# Notebook: an antibody Fv against an antibiotic biosynthesis monooxygenase

The target was an antibiotic biosynthesis monooxygenase from Gammaproteobacteria; the sequence used may be one domain of it.

Target sequence: MIAVIFEARAMPDQQGRYLALAAELKAQLSQIAGFIEIERFQSLSTEGKVLSLSWWESEEAVRAWKCHPQHLAAQREGRATIFSHYRIRVAQLLREYSSDSRKCSHV

The binder was an antibody Fv, a heavy (H:) and a light (L:) variable domain, numbered sequentially along each chain.

Starting design: VH: EVQLQQSGPELVKPGASVKISCKASGYNITYYLMNWMKQSPEKSLEWIGEINPFNGKTTDNQKFKAKATLTVDKSSSTAYMQLKSLTSEDSAVYYCARGIFDYWGQGTSVTVSS VL: DIVLTQSPASLAVSLGQRATISCRASESVKDGDTDWLQWYQQKPGQPPKVLIYAADKLASGVPARFSGSGSGTDFSLNIHPVEEDDIAMYFCQQALDYPLTFGGGTKLEIK

Backbone model:
């Protein structure tokens, strides 16, 4: 299982645009084979910094989404005009633990 | 179906201005940047600039900054490019295209004649 | 500005053979894992039509006889087998840095 960790800080006048794009992309994600879930977070310590965390079954699924034309259009806009700073990390899940005792991980 | 419908051909005199329209249908115009290109009679393509229909912000090719003004009307789903102070060097076909250039308008021919 | 140099400027190929069109960028067009390089076909009197995204991703509805390859600064469009419908101008285009730029074009003809 793959995590994609997107950290970014939007330009002051671009926060509304980021949210509008993020909502449209989320509507498309449910149709991508191997997509699991996505959630966005706002930093408590760094004003204007956001984190998008998405979960994927495989790196192949991540690559398929990355090369999707609608996602490529949004990526170009994001890197060019929306974000003053961004970072993407792709990580493999090694172990999972949760407070849900009925679904304890076997790892 | 996604369509970008441009306004018709323009025949104008030197020094005039023209305003080219690009009407989007089949999608929400605010979800994609709108790009404008010039294609010279010699078939070379040049990127003029882009506008974000969500907020009206533009990024312009410096070469065209004094020549072209990009605007958008979200309520009519229409992007516009105004070309001013026209010369014979501005005679070309002008295109709009969305996002990653997956859909293009049919083109607008501008002819500047003395 | 990132300059894209296409070669050859004109290419004549027999039906059923392979056509290869080159695009060289003055700077890398790669950002992370993505090469921001597209290929377009333009027939007379028509707008350009996208063939290839991100160097090697075939656009929807485009025949599998079109393919793209390359990374960084050196890219190729490959057409095999060449058909009569492929007579057109072909352009590469980079979308990494402003201003966005196009190659000078390659005219494909049937020999």

The site was mostly helical. It mixed positive side chains (target R17, R63, K66, R76, R79), acids (target E24, E77) and small or greasy surface (target A20, P69, L72, A73, A80). The CDR loops supplied most of the binder's contacts. All structures and binding effects below came from a prediction model; none was measured in a laboratory.

## 1. H:I100->S

If H:I100->S was made, binding to the target was predicted to be much poorer. The starting design remained the incumbent. In CDR-H3, H:I100 had packed against target P69 and A73. Serine is smaller and polar, so it probably suited this greasy patch badly. The model settled on no dependable placement for the variant, so its new contacts could not be read.

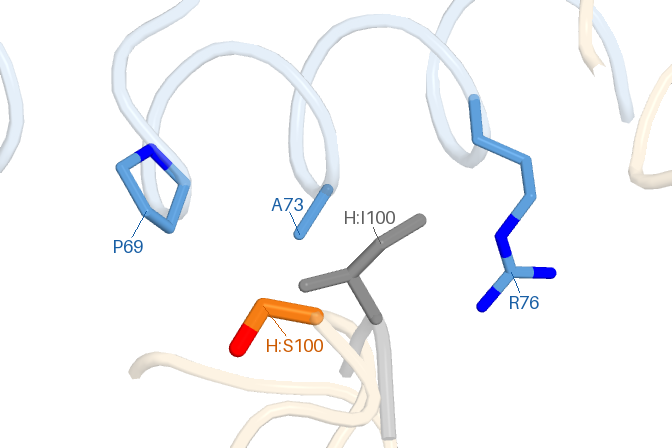
Close-up of H:I100->S with target P69, A73 and R76; the old side chain is gray, the new one orange and the target's residues blue. Throughout, dashed lines are the polar contacts of just the one model drawn; some don't hold up in repeat predictions, and the text doesn't count them.

## 2. H:E50->Y/L:W36->Y

Predicted binding of the target after H:E50->Y/L:W36->Y deteriorated sharply, and the incumbent stayed. H:E50, in CDR-H2, had formed a salt bridge with target R76. L:W36, a framework residue, had packed on target L72, Q75 and R76. Tyrosine carries no negative charge to replace the glutamate's, which may have contributed. The two mutations were not separated, and again no trustworthy placement emerged.

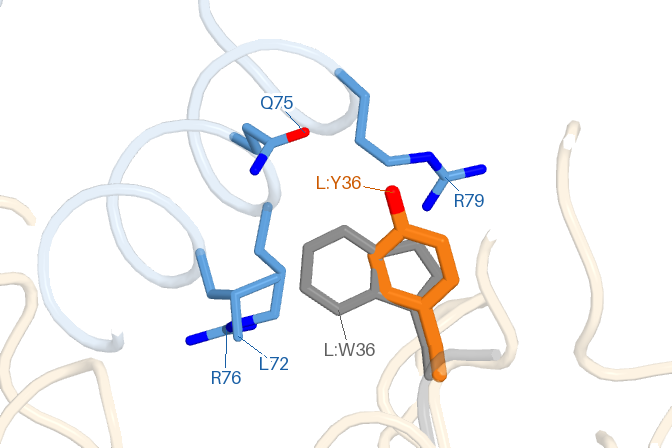
Close-up of L:W36->Y with target L72, Q75, R76 and R79, the variant laid onto the earlier design's pose.

## 3. L:Y53->M

Assessed L:Y53->M; the binder was predicted to outperform the incumbent, and the mutation was carried forward. Tyrosine in CDR-L2 had packed on target P69, and methionine kept that contact. A flexible, greasy side chain may simply suit the proline better, although the contacts themselves showed little difference.

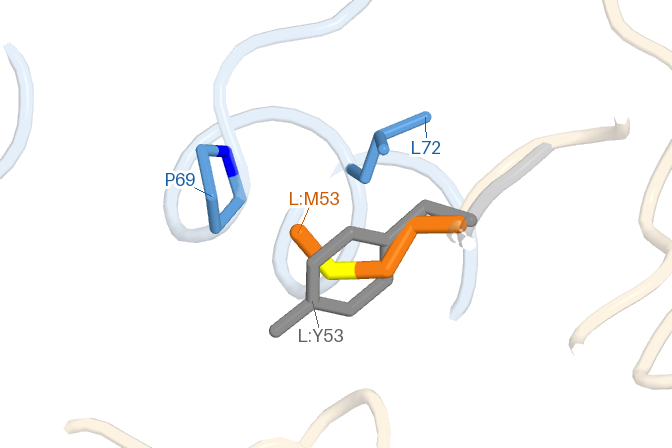
Close-up of L:Y53->M with target P69 and L72.

## 4. H:F54->Y/L:K57->Y

According to the prediction, the H:F54->Y/L:K57->Y variant bound the target far better than the incumbent, and it took over that role. In CDR-H2, phenylalanine had packed on target G16, R17 and A20; tyrosine was listed against R17 alone. In CDR-L2, L:K57 had packed on target C67, while L:Y57 reached both R63 and C67. Replacing lysine also removed a positive charge near target R63, a plausible help. Elsewhere, H:I100 gained packing on target P69 and L72, and the backbone of L:D33 gained a hydrogen bond to K66. The pair was tested together, so neither mutation could claim the gain.

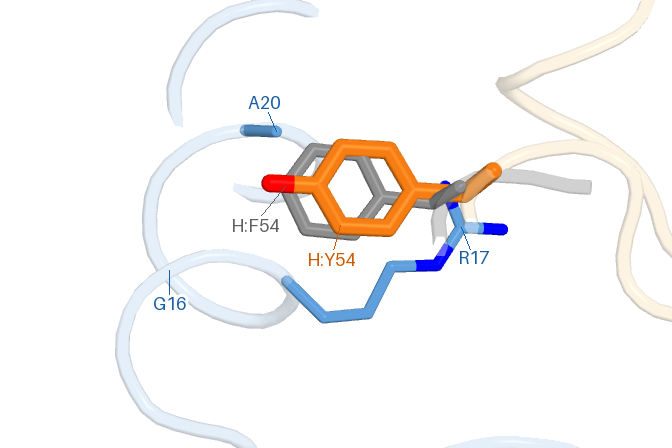
Close-up of H:F54->Y with target G16, R17 and A20.

## 5. H:N55->R/L:Y57->S

The predicted grip of the H:N55->R/L:Y57->S variant on the target loosened, so the incumbent was kept. H:N55, in CDR-H2, had only grazed target Q14, and arginine only grazed D13. In CDR-L2, serine kept contact with target C67 but lost R63. The smaller side chain offered less packing surface, a possible reason, but the paired arginine left the cause open.

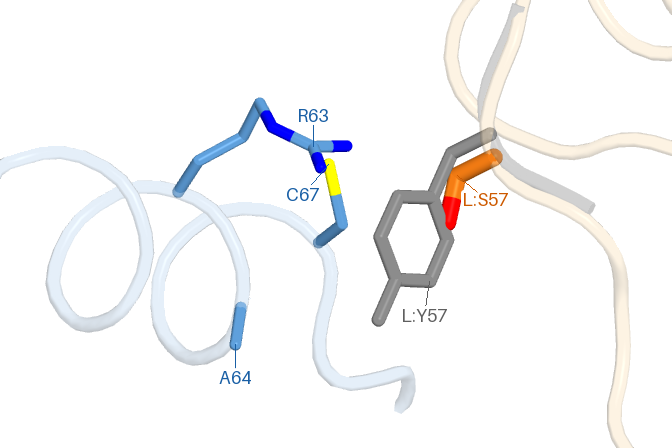
Close-up of L:Y57->S with target R63, A64 and C67.

## 6. H:L33->G

If H:L33->G was made, binding to the target was predicted to be much poorer, and the incumbent stood. H:L33, in CDR-H1, had packed on target E77. Glycine has no side chain to do so and held no lasting contact there. L:Y98 also lost its packing on target A80. The likeliest reason was the missing bulk at H:33.

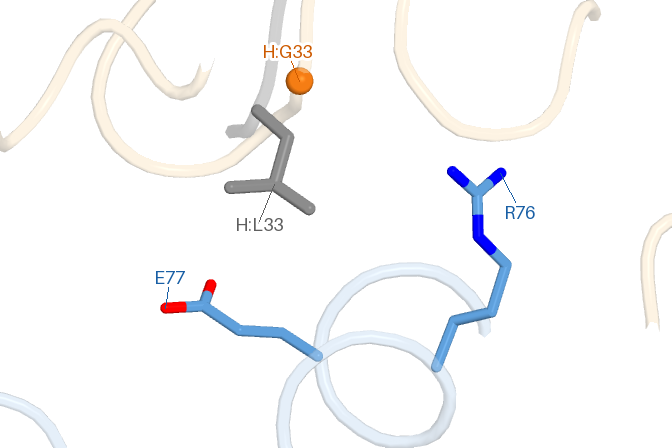
Close-up of H:L33->G with target R76 and E77.

## 7. H:I100->T

Predicted binding of the target after H:I100->T deteriorated sharply; the incumbent was retained. Threonine still packed on target P69, L72 and A73, just as isoleucine had. Contact alone therefore did not explain the loss. Threonine resembles isoleucine in being branched, but it is smaller and carries a polar hydroxyl. Together with the serine variant, this suggested that the greasy patch wanted a fully hydrophobic side chain.

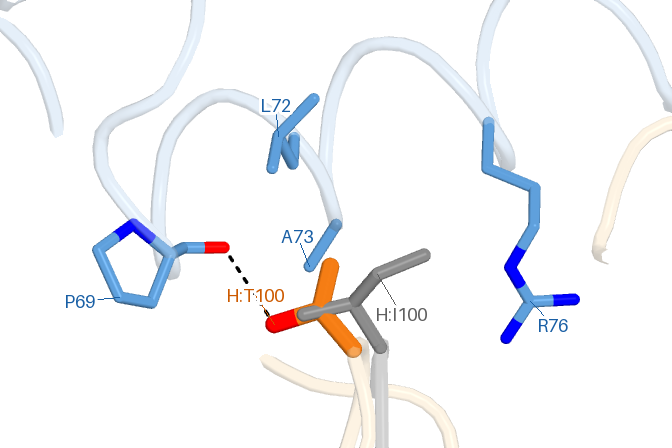
Close-up of H:I100->T with target P69, L72, A73 and R76.

## 8. H:Y31->V/L:L96->Y

Assessed H:Y31->V/L:L96->Y; the binder was predicted to outperform the incumbent and replaced it. In CDR-H1, H:Y31 had packed on target E24. H:V31 kept that contact, added Q70 and gained a backbone hydrogen bond to R17. In CDR-L3, L:Y96 kept leucine's packing on target R79 and its backbone hydrogen bond there. An aromatic ring can stack favorably with arginine, a possible benefit at L:96. The salt bridge from L:D97 to target R79 disappeared, yet the prediction still improved. The two mutations' shares remained unknown.

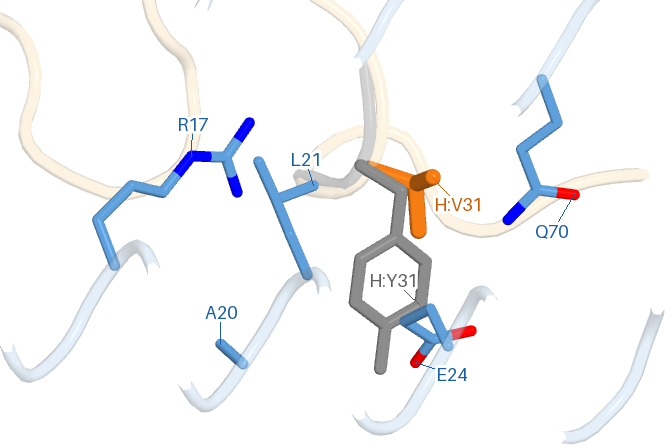
Close-up of H:Y31->V with target R17, A20, L21, E24 and Q70.

## 9. H:Y32->H/L:W36->Q

According to the prediction, the H:Y32->H/L:W36->Q variant bound the target far worse than the incumbent, which stayed in place. H:Y32, in CDR-H1, had packed on target Q70 and A73; histidine kept only Q70. L:W36 had covered target L72, Q75, R76 and R79, whereas glutamine held no lasting contact. Losing tryptophan's broad aromatic surface was a likely contributor, though the mutations were not tested apart.

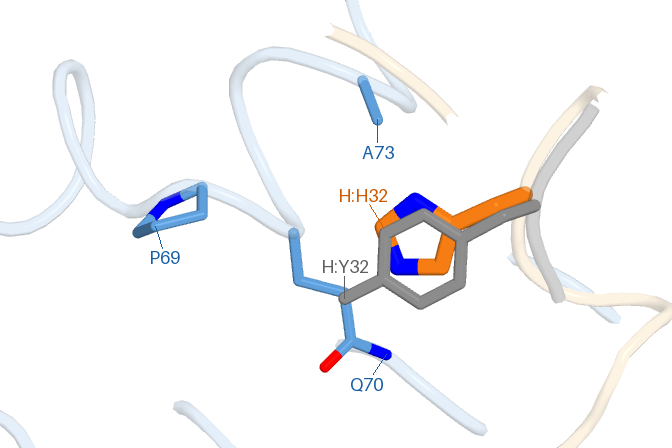
Close-up of H:Y32->H with target P69, Q70 and A73.

## 10. L:Y57->N/L:Y96->F

The predicted grip of the L:Y57->N/L:Y96->F variant neither tightened nor loosened, and the incumbent was kept. L:N57 held target C67 but not R63. L:F96 preserved both the packing on target R79 and the backbone hydrogen bond to it. Phenylalanine keeps tyrosine's ring, which may be why L:96 accepted it. With two mutations together, however, a small loss at one could have hidden a small gain at the other.

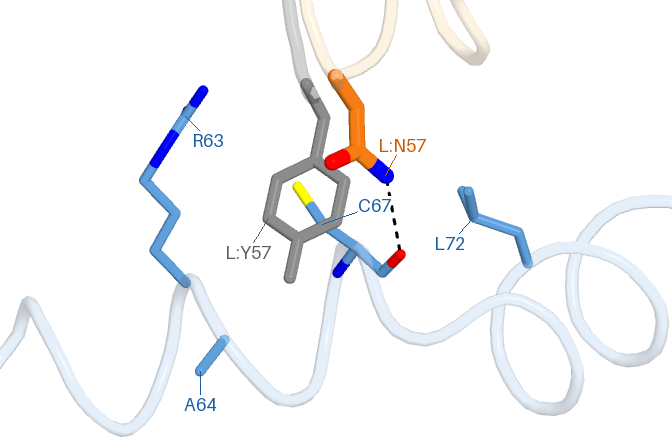
Close-up of L:Y57->N with target R63, A64, C67 and L72.

## 11. H:Y54->E

If H:Y54->E was made, binding to the target was predicted to be comparable, so the incumbent continued. Tyrosine had packed on target G16, R17 and A20. Glutamate gave up that packing for a salt bridge with R17. The new charge pairing may have offset the lost surface. Hydrogen bonds from the backbone of H:V31 to target R17 and from H:N52 to E77 also vanished, without a clear predicted cost.

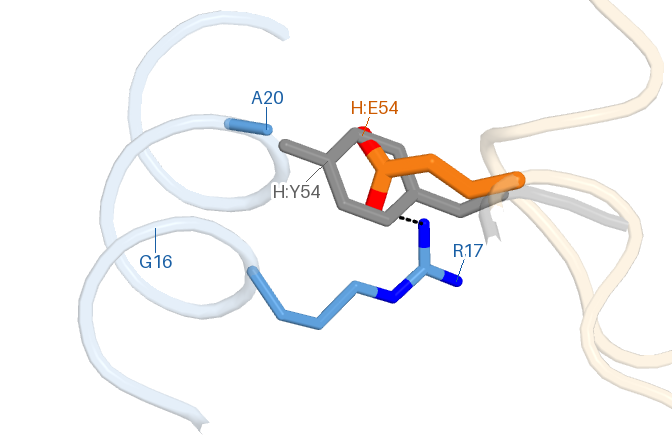
Close-up of H:Y54->E with target G16, R17 and A20.

## 12. H:Y32->A/L:T34->A

Predicted binding of the target after H:Y32->A/L:T34->A deteriorated, and the incumbent stayed. H:Y32 had packed on target Q70 and A73; alanine merely brushed R17 and A73. L:T34, in CDR-L1, had lightly touched target K66, L72 and Q75, and alanine reached only K66. Loss of the large aromatic side chain at H:32 was a reasonable suspect, but not an isolated one.

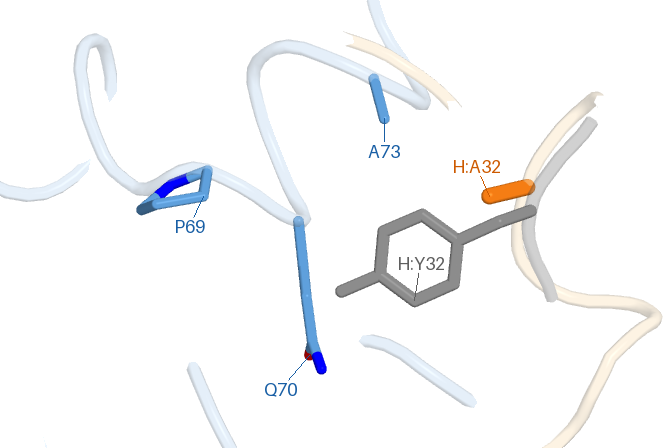
Close-up of H:Y32->A with target P69, Q70 and A73.

## 13. H:Y54->F

Assessed H:Y54->F; the binder was predicted to perform like the incumbent, which was retained. Phenylalanine packed on the same target residues, G16, R17 and A20. The two side chains differ only by a hydroxyl, which evidently mattered little to the prediction here.

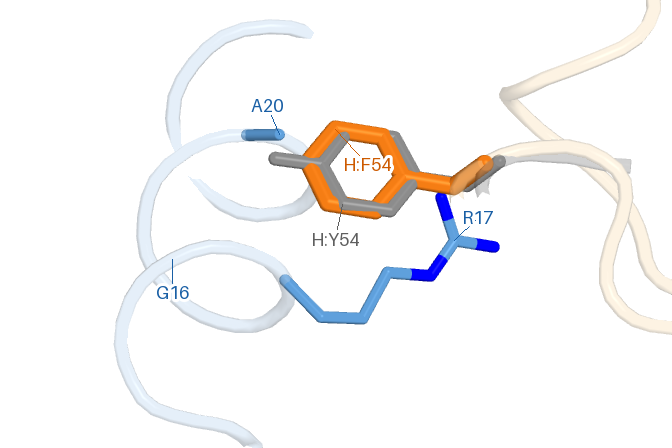
Close-up of H:Y54->F with target G16, R17 and A20.

## 14. H:L33->I

According to the prediction, the H:L33->I variant bound the target no differently from the incumbent, which stayed. Isoleucine kept the packing on target E77. It matches leucine in size and greasiness, a likely reason for the tie. New hydrogen bonds from H:N35 to target R76 and from H:Y54 to the backbone of G16 brought no clear predicted gain.

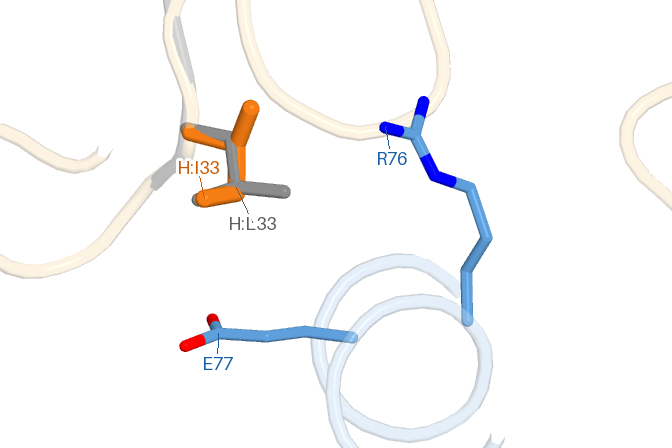
Close-up of H:L33->I with target R76 and E77.

## 15. H:N52->I/L:T34->I

The predicted grip of the H:N52->I/L:T34->I variant loosened, and the incumbent was kept. H:N52, in CDR-H2, had formed a hydrogen bond to target E77; isoleucine cannot, and packed on R17 instead. L:I34 packed more firmly on target K66 and L72 than threonine had. The lost polar contact may have counted, but the same bond had vanished with H:Y54->E at no clear cost, so the cause stayed uncertain.

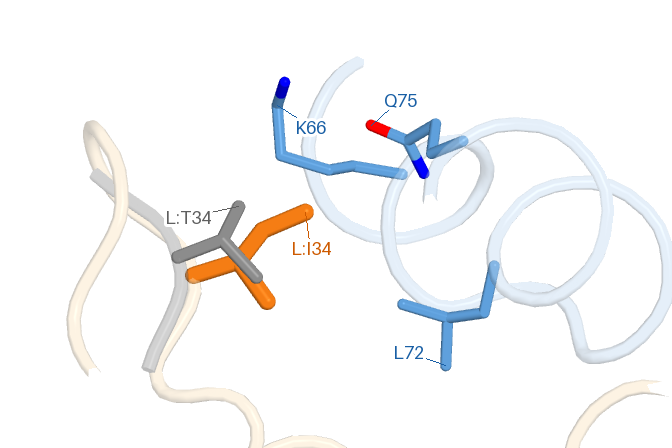
Close-up of L:T34->I with target K66, L72 and Q75.

## 16. H:Y54->S

If H:Y54->S was made, binding to the target was predicted to be comparable; the incumbent held. Serine only skimmed target R17, giving up the packing on G16 and A20. The backbone hydrogen bond from H:V31 to R17 went too. This edge of the interface probably contributed little, since large, charged and small side chains at H:54 all scored alike.

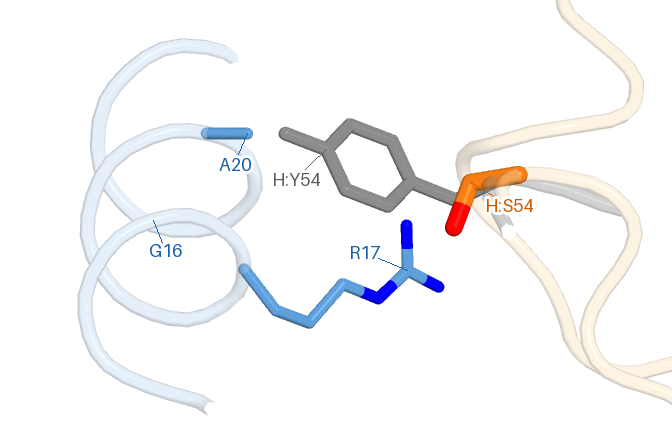
Close-up of H:Y54->S with target G16, R17 and A20.

## 17. H:Y32->R/L:L100->R

Predicted binding of the target after H:Y32->R/L:L100->R deteriorated sharply, and the incumbent stayed. H:R32 formed a salt bridge with target E24 but also sat near R17, another positive charge. L:L100, in CDR-L3, had just touched target R76, and arginine there found no stable partner. Added positive charge on an arginine-rich site was a plausible problem. The whole binder was also placed differently, so single contacts could not settle the cause.

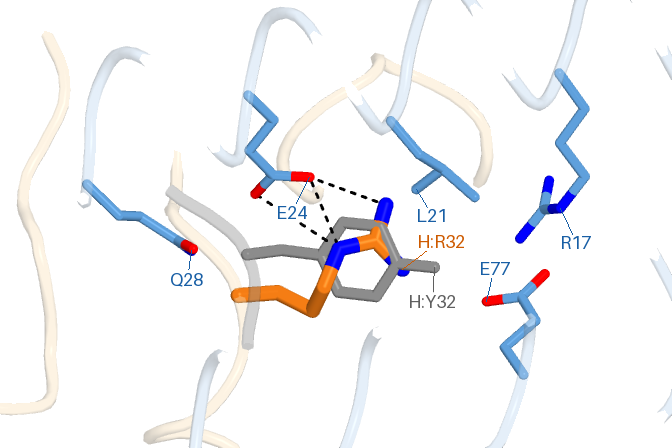
Close-up of H:Y32->R with target R17, L21, E24, Q28 and E77, the old binder laid onto the new pose.

## Final design and lessons

The overall best was the variant from trial 8, which carried H:Y31->V, H:F54->Y, L:Y53->M, L:K57->Y and L:L96->Y. It was predicted to bind far better than the starting design.

Final design: VH: EVQLQQSGPELVKPGASVKISCKASGYNITVYLMNWMKQSPEKSLEWIGEINPYNGKTTDNQKFKAKATLTVDKSSSTAYMQLKSLTSEDSAVYYCARGIFDYWGQGTSVTVSS VL: DIVLTQSPASLAVSLGQRATISCRASESVKDGDTDWLQWYQQKPGQPPKVLIMAADYLASGVPARFSGSGSGTDFSLNIHPVEEDDIAMYFCQQAYDYPLTFGGGTKLEIK

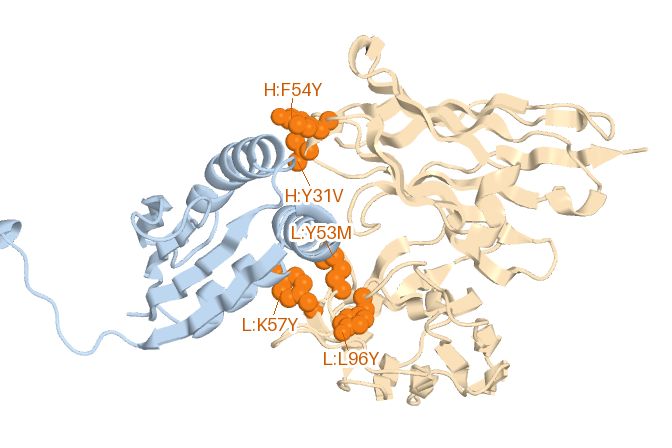
The whole final complex, with the target pale blue, the binder pale orange and the side chains that differ from the start shown as orange spheres.

The predictions favored a greasy core with charges paired around it. The clearest requirement was at H:100, where isoleucine met target P69, L72 and A73; serine and threonine were both far worse. H:33 needed aliphatic bulk beside target E77: leucine and isoleucine tied, while glycine failed badly. At L:53, methionine was favored over tyrosine against target P69.

Other lessons were less certain because mutations came in pairs. Keeping the aromatic residues H:Y32 and L:W36 looked prudent, since every variant that replaced either was predicted to be worse. Keeping H:E50 opposite target R76 was sensible for charge, though its role was never isolated. Tyrosine at L:57 arrived with a large gain, yet asparagine there, paired with L:Y96->F, tied. At L:96, tyrosine and phenylalanine both appeared acceptable beside target R79.

H:54 was permissive: tyrosine, phenylalanine, glutamate and serine performed alike, so it offered little leverage. The predictions advised against polar replacements at H:100 and loss of bulk at H:33, and they urged caution about adding positive charge near target R17 and R76.